The site on this target, an EexN family lipoprotein from Ignavibacteriota, posed a problem of mixed chemistry. Its largely helical surface set acidic and basic side chains among aromatic and aliphatic ones. A binder had to cover the nonpolar patches while compensating any charged group that it stripped of water.

Target sequence: MMRTLFTGLIATILFAGCSDEWSMDETSDFYVKCTDVIGSSYDNSSEACACVRDKYMAEGKTFEEAFETAFASLDNLKKEVEACGATPRK

Starting antibody Fv: VH: EVKLEESGGGLVQPGGSMKLSCVASGIDEEFDRMSWVRQSPEKGLEWVAEIKSLLADYATHYAASVKGRFTISRDDSKSSVYLQMNNLRPEDTGIYYCTTLVYYKKYKYYWGQGTSLTVSS VL: DIVLTQSPASLAVSLGQRATISCRASESLEEDSYFFLNWFQQRPGQPPKLLIYAVSRLASGVPARFSGSGSGTDFSLNIHPMEEDDTAMYFCQQSFIDKSTFGGGTKLEIK

A model of the two together, with the target as the first chain:
Amino acid sequence: MMRTLFTGLIATILFAGCSDEWSMDETSDFYVKCTDVIGSSYDNSSEACACVRDKYMAEGKTFEEAFETAFASLDNLKKEVEACGATPRK
Amino acid sequence: EVKLEESGGGLVQPGGSMKLSCVASGIDEEFDRMSWVRQSPEKGLEWVAEIKSLLADYATHYAASVKGRFTISRDDSKSSVYLQMNNLRPEDTGIYYCTTLVYYKKYKYYWGQGTSLTVSS
Amino acid sequence: DIVLTQSPASLAVSLGQRATISCRASESLEEDSYFFLNWFQQRPGQPPKLLIYAVSRLASGVPARFSGSGSGTDFSLNIHPMEEDDTAMYFCQQSFIDKSTFGGGTKLEIK
């Protein structure tokens, strides 16, 4: 929601000159790193990584804050993706 | 400037062993993946092995053609990645590239210049 | 394993014209609206160099005359206008979570 609304508002906000929206590169970088770290050991990892990304964006975190929070340790990332529906693969 | 430099290639007989090394320099960031990719006229580019970062518990994956014969490892204190190759076959002949992948602040994919391996009697 | 089939194997294009290289995957590369498909350029005697990642995103320093498109199983690299320095081999690559594969390559040269 925030990305869609912010994308629709980017032309208007460019006149205002202020935005905390993640860039397209940052959005991709977060998702790709998340799936790279847990994708081979978790089912539903892709959806869960998107969910974690979208949650942090909705909370108003900058990319740098989200990246540091999610990737501070594997335990942190596992808790986040599990809360978003990922399950350990057997 | 990021630079990857491979070493350890050469001529070896079938059934022999060889170890490749790659040293990274000019980098302040951790690599998310370090990999070996080989190239031959017959097969083109072929991914061989990868090793992920400490965050991913240094997980390793191998191409089916090398699994059980090749071992990838990394030493972050030396900014290095290695490929131990055992029971070499003529079809392992090619140029071996070290590659690295960084996701932070725009997807970056670095390649070394390659080191040549020839497996021939 | 995912097989990537590139076409054509060889292509000759006049200076200033459009070159189009196709890459077809044996199964969908889509994962939650994201595609793990890259394009590389390899000039003679050089290692490959990243051109495009995530189907359509230009790597740093790559000129805008390179573009990528596609979805599902069908992807394209476009070069317009064609320049002399674009003579090279071009490879697509899928870089899925725990394995990677490359296409067979397309040799591109000036007509």
């Amino acid at each position: 929601m925030m990305r869609t609304l912010f994308t629709g508002l980017i032309a208007t906000i460019l006149f205002a000159g202020c935005s905390d929206e993640w860039s397209m590169d940052e959005t991709s970088d977060f998702y790709v790193k998340c799936t790279d770290v847990i994708g081979s050991s978790y089912d539903n990892s892709s959806e869960a990584c998107a969910c974690v990304r979208d949650k942090y964006m909705a909370e108003g975190k900058t990319f740098e804050e989200a990246f540091e929070t999610a990737f501070a340790s594997l335990d942190n990332l596992k808790k986040e993706v599990e809360a978003c529906g990922a399950t350990p693969r057997k | 400037e990021v630079k990857l430099e491979e070493s350890g290639g050469g001529l070896v007989q079938p059934g022999g062993s060889m170890k490749l090394s790659c040293v990274a320099s000019g980098i302040d960031e951790e690599f998310d993946r370090m990999s070996w990719v080989r190239q031959s006229p017959e097969k083109g580019l072929e991914w061989v092995a990868e090793i992920k970062s400490l965050l991913a518990d240094y997980a390793t994956h191998y191409a089916a053609s090398v699994k059980g014969r090749f071992t990838i490892s990394r030493d972050d204190s030396k900014s290095s990645v290695y490929l131990q190759m055992n029971n070499l076959r003529p079809e392992d002949t090619g140029i071996y590239y070290c590659t690295t992948l960084v996701y932070y602040k725009k997807y970056k994919y670095y390649w070394g210049q390659g080191t040549s391996l020839t497996v021939s009697s | 394993d995912i097989v990537l089939t590139q076409s054509p194997a060889s292509l000759a294009v006049s200076l200033g014209q459009r070159a189009t290289i196709s890459c077809r995957a044996s199964e969908s590369l889509e994962e939650d609206s994201y595609f793990f498909l890259n394009w590389f350029q390899q000039r003679p005697g050089q290692p490959p160099k990243l051109l495009i990642y995530a189907v359509s995103r230009l790597a740093s320093g790559v000129p805008a005359r390179f573009s990528g498109s596609g979805s599902g199983t069908d992807f394209s690299l476009n070069i317009h206008p064609m320049e002399e320095d674009d003579t090279a081999m071009y490879f697509c690559q899928q870089s899925f979570i725990d394995k990677s594969t490359f296409g067979g390559g397309t040799k591109l040269e000036i007509k």

Every structure and every conclusion about binding here came from computation, with nothing measured. Numbering runs sequentially along each chain. Binder residues are labelled heavy or light, and all others belong to the target. Each mutant was built on the incumbent, the best design up to that point, and compared with it.

## Mutant 1

For the heavy K106Y variant, predicted affinity stayed about level with the incumbent. The lysine, in CDR-H3, had lain against target D25 in a salt bridge, while its backbone hydrogen-bonded to D29. Tyrosine gave up these interactions and only grazed D29. A new salt bridge between light D32 and target R53 may have compensated, or the lysine's charge may have been worth little. The edit was dropped.

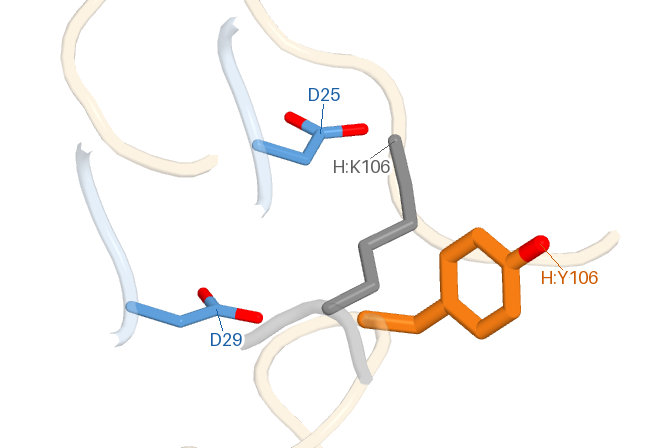
Heavy K106Y near target D25 and D29, with the old side chain in gray, the new one in orange and target residues in blue. Each close-up shows one of several predicted models, with close polar atoms joined by dashes; the discussion ignores those that don't recur across predictions.

## Mutant 2

Mutant: heavy Y103R + heavy K105E + light F36L; predicted classification: strongly affinity-reducing. Heavy Y103 had covered target V32, K33 and D36 and hydrogen-bonded to D36, whereas arginine hardly reached V32. The glutamate at heavy 105 lost the backbone bond to D29, although light L36 still met V32. The pose shifted, and heavy K106 lost its hold on D25 and D29. Removing a central ring and placing an acid near D29 were both plausible causes, but neither was tested alone.

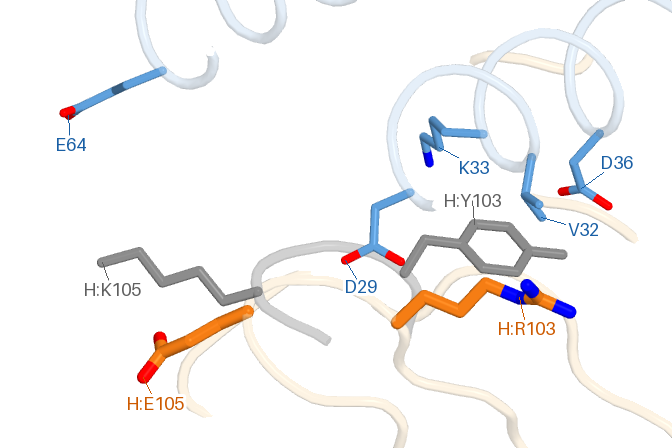
Heavy Y103R and heavy K105E with target D29, V32, K33, D36 and E64.

## Mutant 3

Given heavy D32W, the model expected greatly diminished binding. This CDR-H1 aspartate had formed a salt bridge with target K33, and tryptophan found no lasting contact. New interactions from CDR-H3 to target E64 appeared, but heavy E50 also came close to the like-charged D36. I inferred that a small acid suited the position, and that a bulky neutral ring both removed the partner of K33 and disturbed the surroundings.

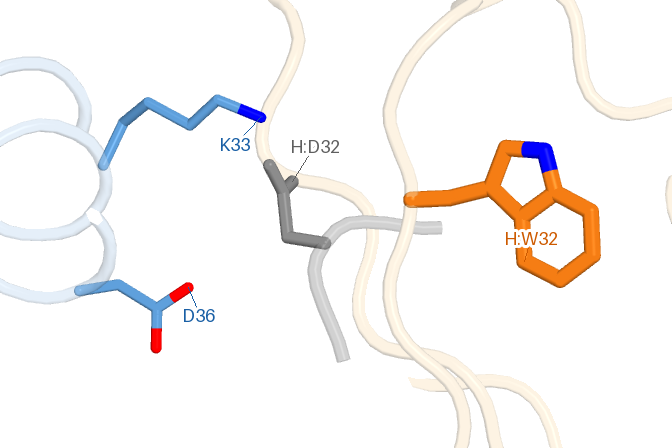
Heavy D32W with target K33 and D36.

## Mutant 4

The way I saw it, heavy K106P + light D32G + light Y34W was a loss for predicted binding. Proline, which has no backbone NH to donate, kept none of the contacts with target D25 and D29. In CDR-L1, glycine left S46 and only brushed Y31. Tryptophan lost both the tyrosine's hydrogen bond to S28 and its contact with Y31 and V32. With two loops weakened together, the blame could not be divided.

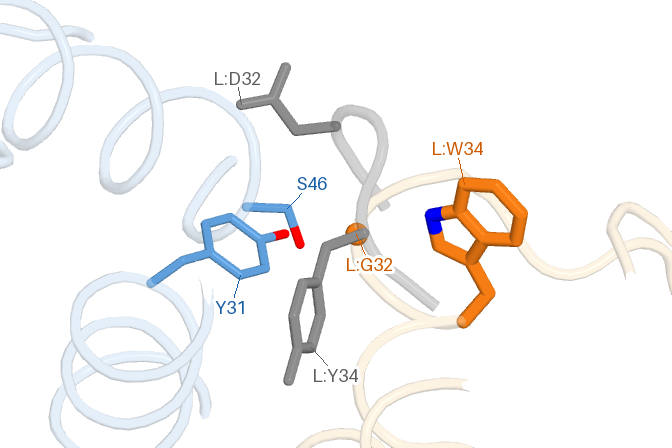
Light Y34W and light D32G near target Y31 and S46, with the old binder laid onto the new pose.

## Mutant 5

Entry note: the heavy D32S + heavy K105P + light F36M variant was predicted to bind less tightly than the incumbent. Serine did not replace the salt bridge to target K33, and proline lost the backbone bond to D29, as did neighbouring heavy K106. Methionine preserved the contact with V32. New contacts from heavy F31 to K33 and F71 were apparently not enough. The result fitted a need for the acid at heavy 32 and the bonds to D29, without isolating either.

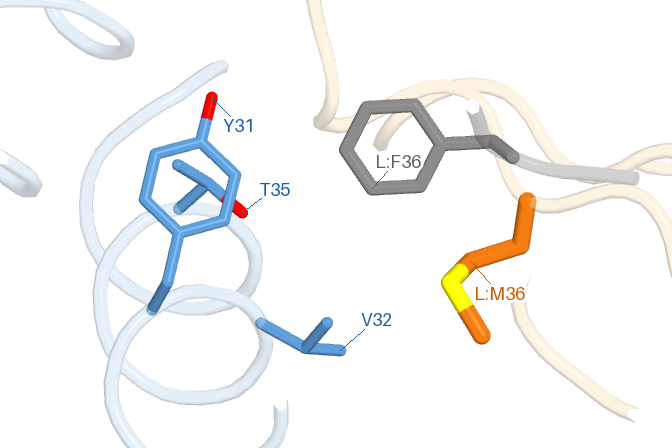
Light F36M with target Y31, V32 and T35.

## Mutant 6

For the heavy L55V variant, computed affinity was essentially unchanged. The CDR-H2 leucine had rested on a mostly nonpolar patch formed by target V37, F71, S73 and L74. The shorter valine lost L74 but held the rest, suggesting that a smaller aliphatic group covered the patch adequately. The incumbent kept its leucine.

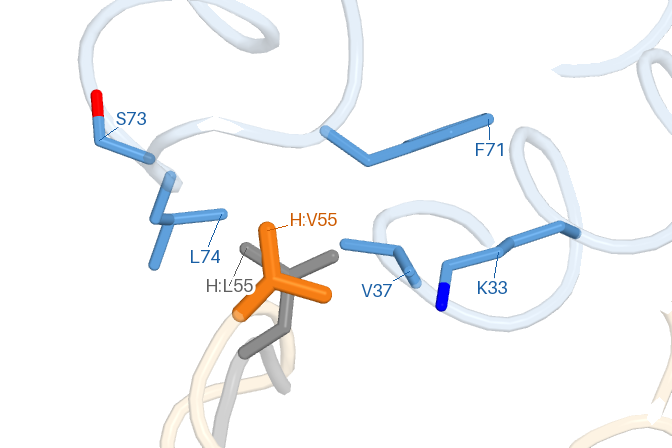
Heavy L55V with target K33, V37, F71, S73 and L74.

## Mutant 7

Mutant: heavy K105R; predicted classification: affinity-neutral. Both residues hydrogen-bonded to target D29 through the backbone. Exchanging one long, positive side chain for another preserved that bond and added nothing, so the lysine stayed.

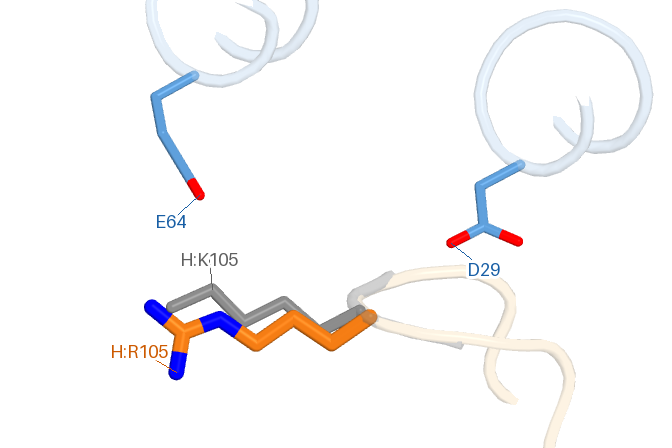
Heavy K105R with target D29 and E64.

## Mutant 8

Given heavy K106G + light E31P + light D98S, the model expected largely unaltered binding. Glycine gave up the salt bridge to target D25 but retained the backbone bond to D29. Proline at light 31 lost a backbone bond to Y31, and serine at light 98, in CDR-L3, lost a marginal touch on S40. Either all three edits mattered little or their effects cancelled. The combination was not adopted.

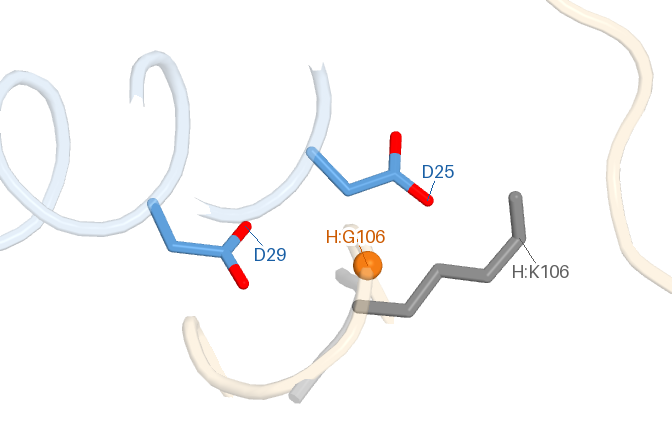
Heavy K106G with target D25 and D29.

## Mutant 9

The way I saw it, light I97L was a non-event for predicted binding. Isoleucine in CDR-L3 had touched target G39 and S40, while leucine touched only G39. These small residues offer little nonpolar surface, which may be why moving the side chain's branch point made no clear difference.

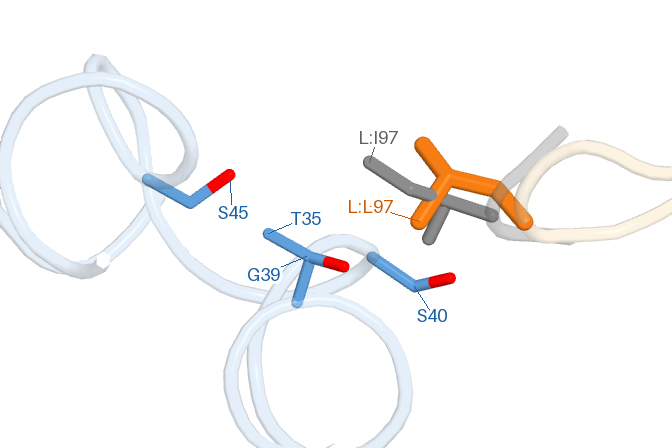
Light I97L with target T35, G39, S40 and S45.

## Mutant 10

Entry note: the light D32T variant was modelled as binding about as tightly as the incumbent. Threonine kept the aspartate's contact with target S46 and added one with Y31, while heavy K106 no longer lay snugly against D25. The position appeared not to require a negative charge. The starting design remained the incumbent.

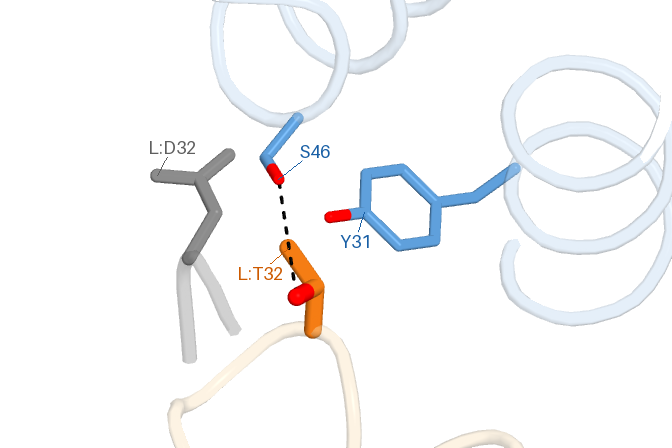
Light D32T near target Y31 and S46, with the old binder laid onto the new pose.

## Mutant 11

For the heavy K106G variant, predicted affinity rose, and it became the incumbent. As in mutant 8, the side-chain contact and salt bridge with target D25 disappeared while the backbone bond to D29 survived. Lost contacts do not explain a gain, but glycine may have let CDR-H3 turn more comfortably while keeping a bond that tyrosine and proline had both forfeited. The comparison also suggested that the two light-chain edits in mutant 8 had together cancelled this benefit.

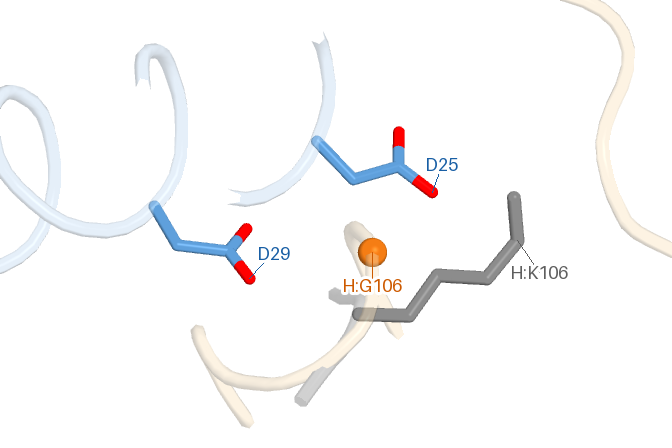
Heavy K106G with target D25 and D29.

## Mutant 12

Mutant: heavy D28Y + heavy Y104F + light Y34R; predicted classification: affinity-reducing. Heavy 28 had no stable target contact before or after, and phenylalanine at heavy 104 kept the aromatic contacts with F63 and F67. The conspicuous change was at light 34. In the incumbent, that tyrosine lay against S28 and Y31 and hydrogen-bonded to R53, but arginine kept none of this. Light E31 also lost its bonds to Y31 and S46. A positive charge near R53 seemed a poor fit, though the edit was not isolated.

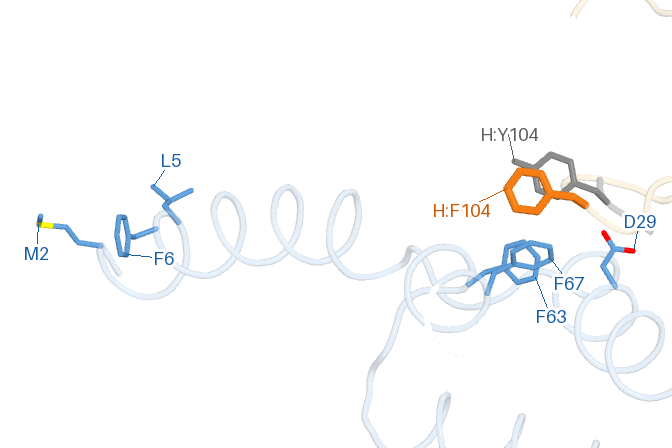
Heavy Y104F with target M2, L5, F6, D29, F63 and F67.

## Mutant 13

Given heavy K105Y, the model expected diminished binding. The tyrosine kept the backbone bond to target D29, added contact with E26 and F63, and hydrogen-bonded to E64. Across the interface, however, light E31 lost its bonds to Y31 and S46, and light Y34 came away from Y31. The local gains may have come at the expense of the CDR-L1 fit, or of a useful positive charge among the target's acids.

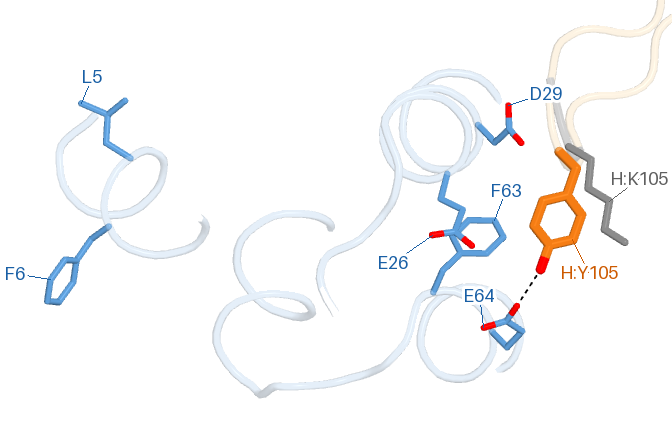
Heavy K105Y with target L5, F6, E26, D29, F63 and E64.

## Mutant 14

The way I saw it, heavy L101Y left predicted binding much as it was. Neither side chain at this CDR-H3 position made a persistent target contact. Elsewhere, light F36 gained contact with V32, light E31 lost its backbone bond to Y31, and heavy D32 approached the like-charged D36. These indirect changes brought no net benefit, and the incumbent stood.

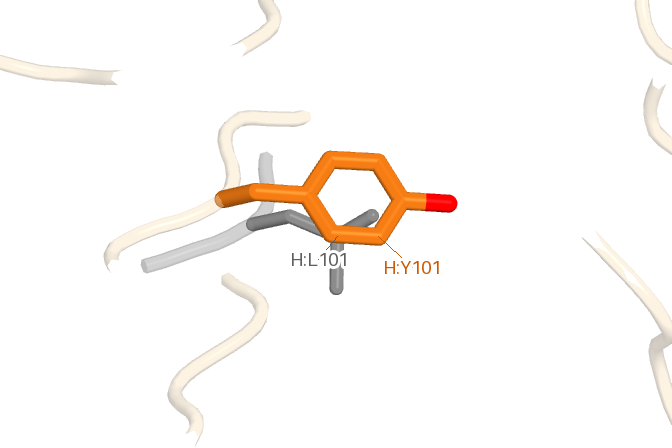
Heavy L101Y, with no target residue close enough to be drawn.

## Mutant 15

Entry note: the heavy E29F variant was predicted to bind far less tightly than the incumbent. Neither residue at this CDR-H1 position engaged the target, yet the pose shifted. Heavy K52 lost its salt bridge, hydrogen bond and close fit with target D36, while heavy F31 and heavy L55 gained contacts around S73, L74 and L77. The added nonpolar contact apparently could not replace the polar anchor. The contacts did not reveal why the edit moved the binder.

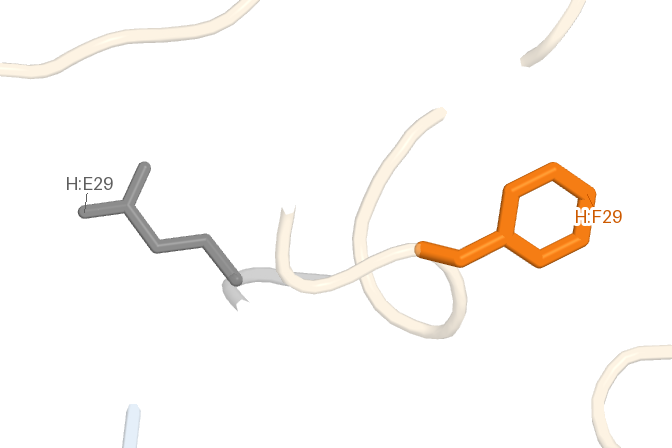
Heavy E29F, with the old binder laid onto the new pose and no target residue close enough to be drawn.

## Mutant 16

For the heavy K105Y + light D32Q + light D98L variant, predicted affinity stayed level. The tyrosine made the same contacts as in mutant 13. Glutamine surrendered the salt bridge that light D32 made with target R53 in the incumbent, but kept Y31 and A50 and added S46. Leucine lost the faint contact with S40, and light E31 exchanged its backbone bond to Y31 for a side-chain one. Since heavy K105Y alone had been unfavorable, the light-chain pair seemed to offset it. None of the edits was kept at this stage.

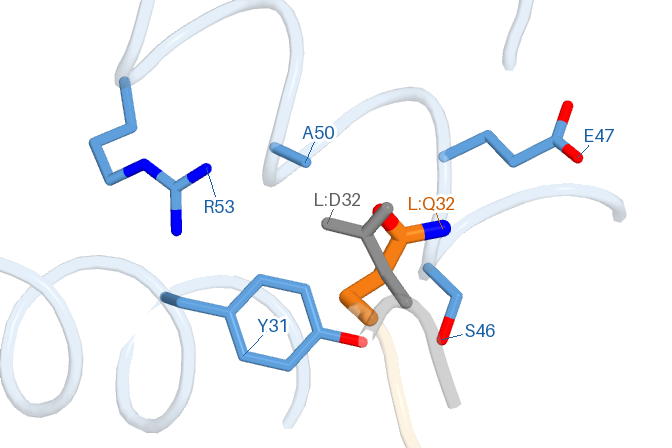
Light D32Q with target Y31, S46, E47, A50 and R53.

## Mutant 17

Mutant: heavy D57E + heavy L101Y + light D32Q; predicted classification: affinity-enhancing. All three edits were carried into the new incumbent. In CDR-H2, the longer glutamate settled against target L74, which aspartate had scarcely reached. Heavy Y101 again stayed clear of the target, and light Q32 again traded the R53 salt bridge for contact spanning Y31, S46 and A50. Heavy K52 gained a hydrogen bond to S40, while heavy Y103 lost its bond to D36.

Heavy L101Y had been neutral alone, so the two lengthened polar side chains were the likelier contributors, though neither could be credited separately.

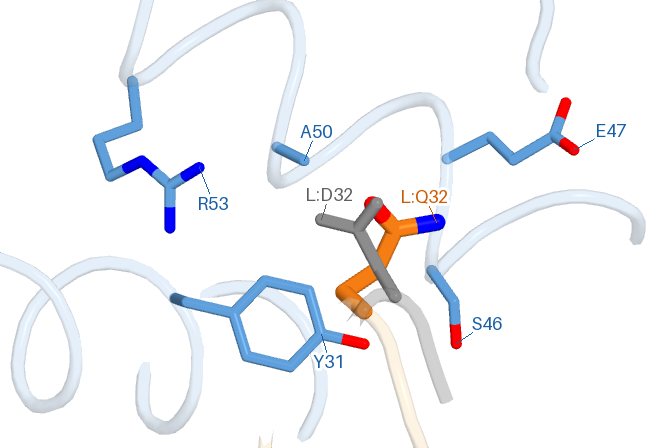
Light D32Q with target Y31, S46, E47, A50 and R53.

## Mutant 18

Given heavy L55F, the model expected diminished binding. Phenylalanine touched the same target residues as leucine, namely V37, F71, S73 and L74, and heavy E57 even gained a salt bridge to K78. The contacts therefore did not account for the decline. With valine tolerated earlier, I inferred that the patch suited a compact aliphatic group better than a rigid ring.

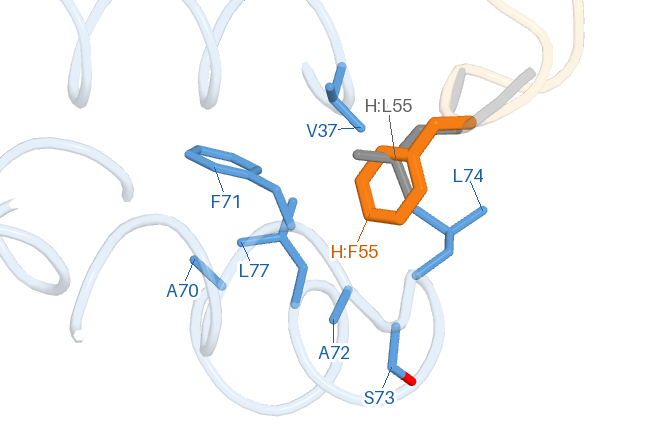
Heavy L55F with target V37, A70, F71, A72, S73, L74 and L77.

## What the predictions favored

The best design overall was mutant 17, which differed from the start by heavy D57E + heavy L101Y + heavy K106G + light D32Q. It was predicted to bind better than the starting design, with a confidently modelled interface.

Final design: VH: EVKLEESGGGLVQPGGSMKLSCVASGIDEEFDRMSWVRQSPEKGLEWVAEIKSLLAEYATHYAASVKGRFTISRDDSKSSVYLQMNNLRPEDTGIYYCTTYVYYKGYKYYWGQGTSLTVSS VL: DIVLTQSPASLAVSLGQRATISCRASESLEEQSYFFLNWFQQRPGQPPKLLIYAVSRLASGVPARFSGSGSGTDFSLNIHPMEEDDTAMYFCQQSFIDKSTFGGGTKLEIK

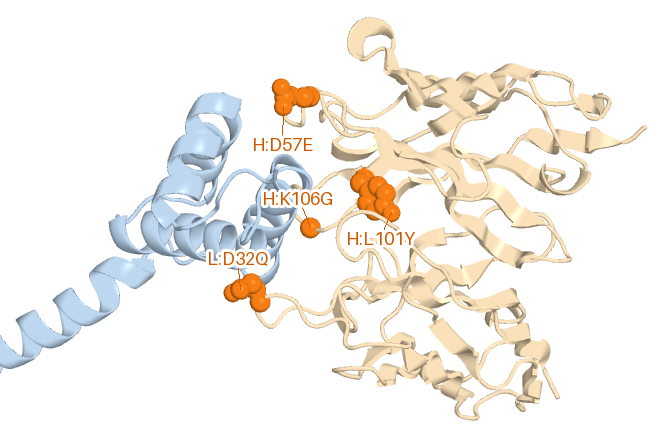
The whole final complex, with the target in pale blue, the binder in pale orange and the side chains that differ from the start as orange spheres.

The predictions favored a charged core, with a small acid at heavy 32 facing target K33, and heavy R33 and heavy K52 pairing with D36. Beside it, they favored an aliphatic residue at heavy 55 for the V37, F71 and L74 patch. Aromatic rings at heavy 103 and 104 covered V32 and the F63 and F67 pair, respectively. Target D29 was best met by the CDR-H3 backbone, with lysine or arginine at heavy 105 and glycine at heavy 106, leaving D25 to light Y53 and light R57.

Around target Y31, the favored arrangement kept light E31 and light Y34. Glutamine at light 32 and glutamate at heavy 57 also belonged to the best design, although both were supported only in combinations.

The computed results argued against large aromatics at heavy 29, 32 and 55, and against tyrosine alone at heavy 105. Less directly, they discouraged prolines at heavy 105 and 106 and replacement of heavy Y103 or light Y34. Extra contacts did not reliably improve predicted binding, especially when the anchors at K33, D36 or Y31 were disturbed.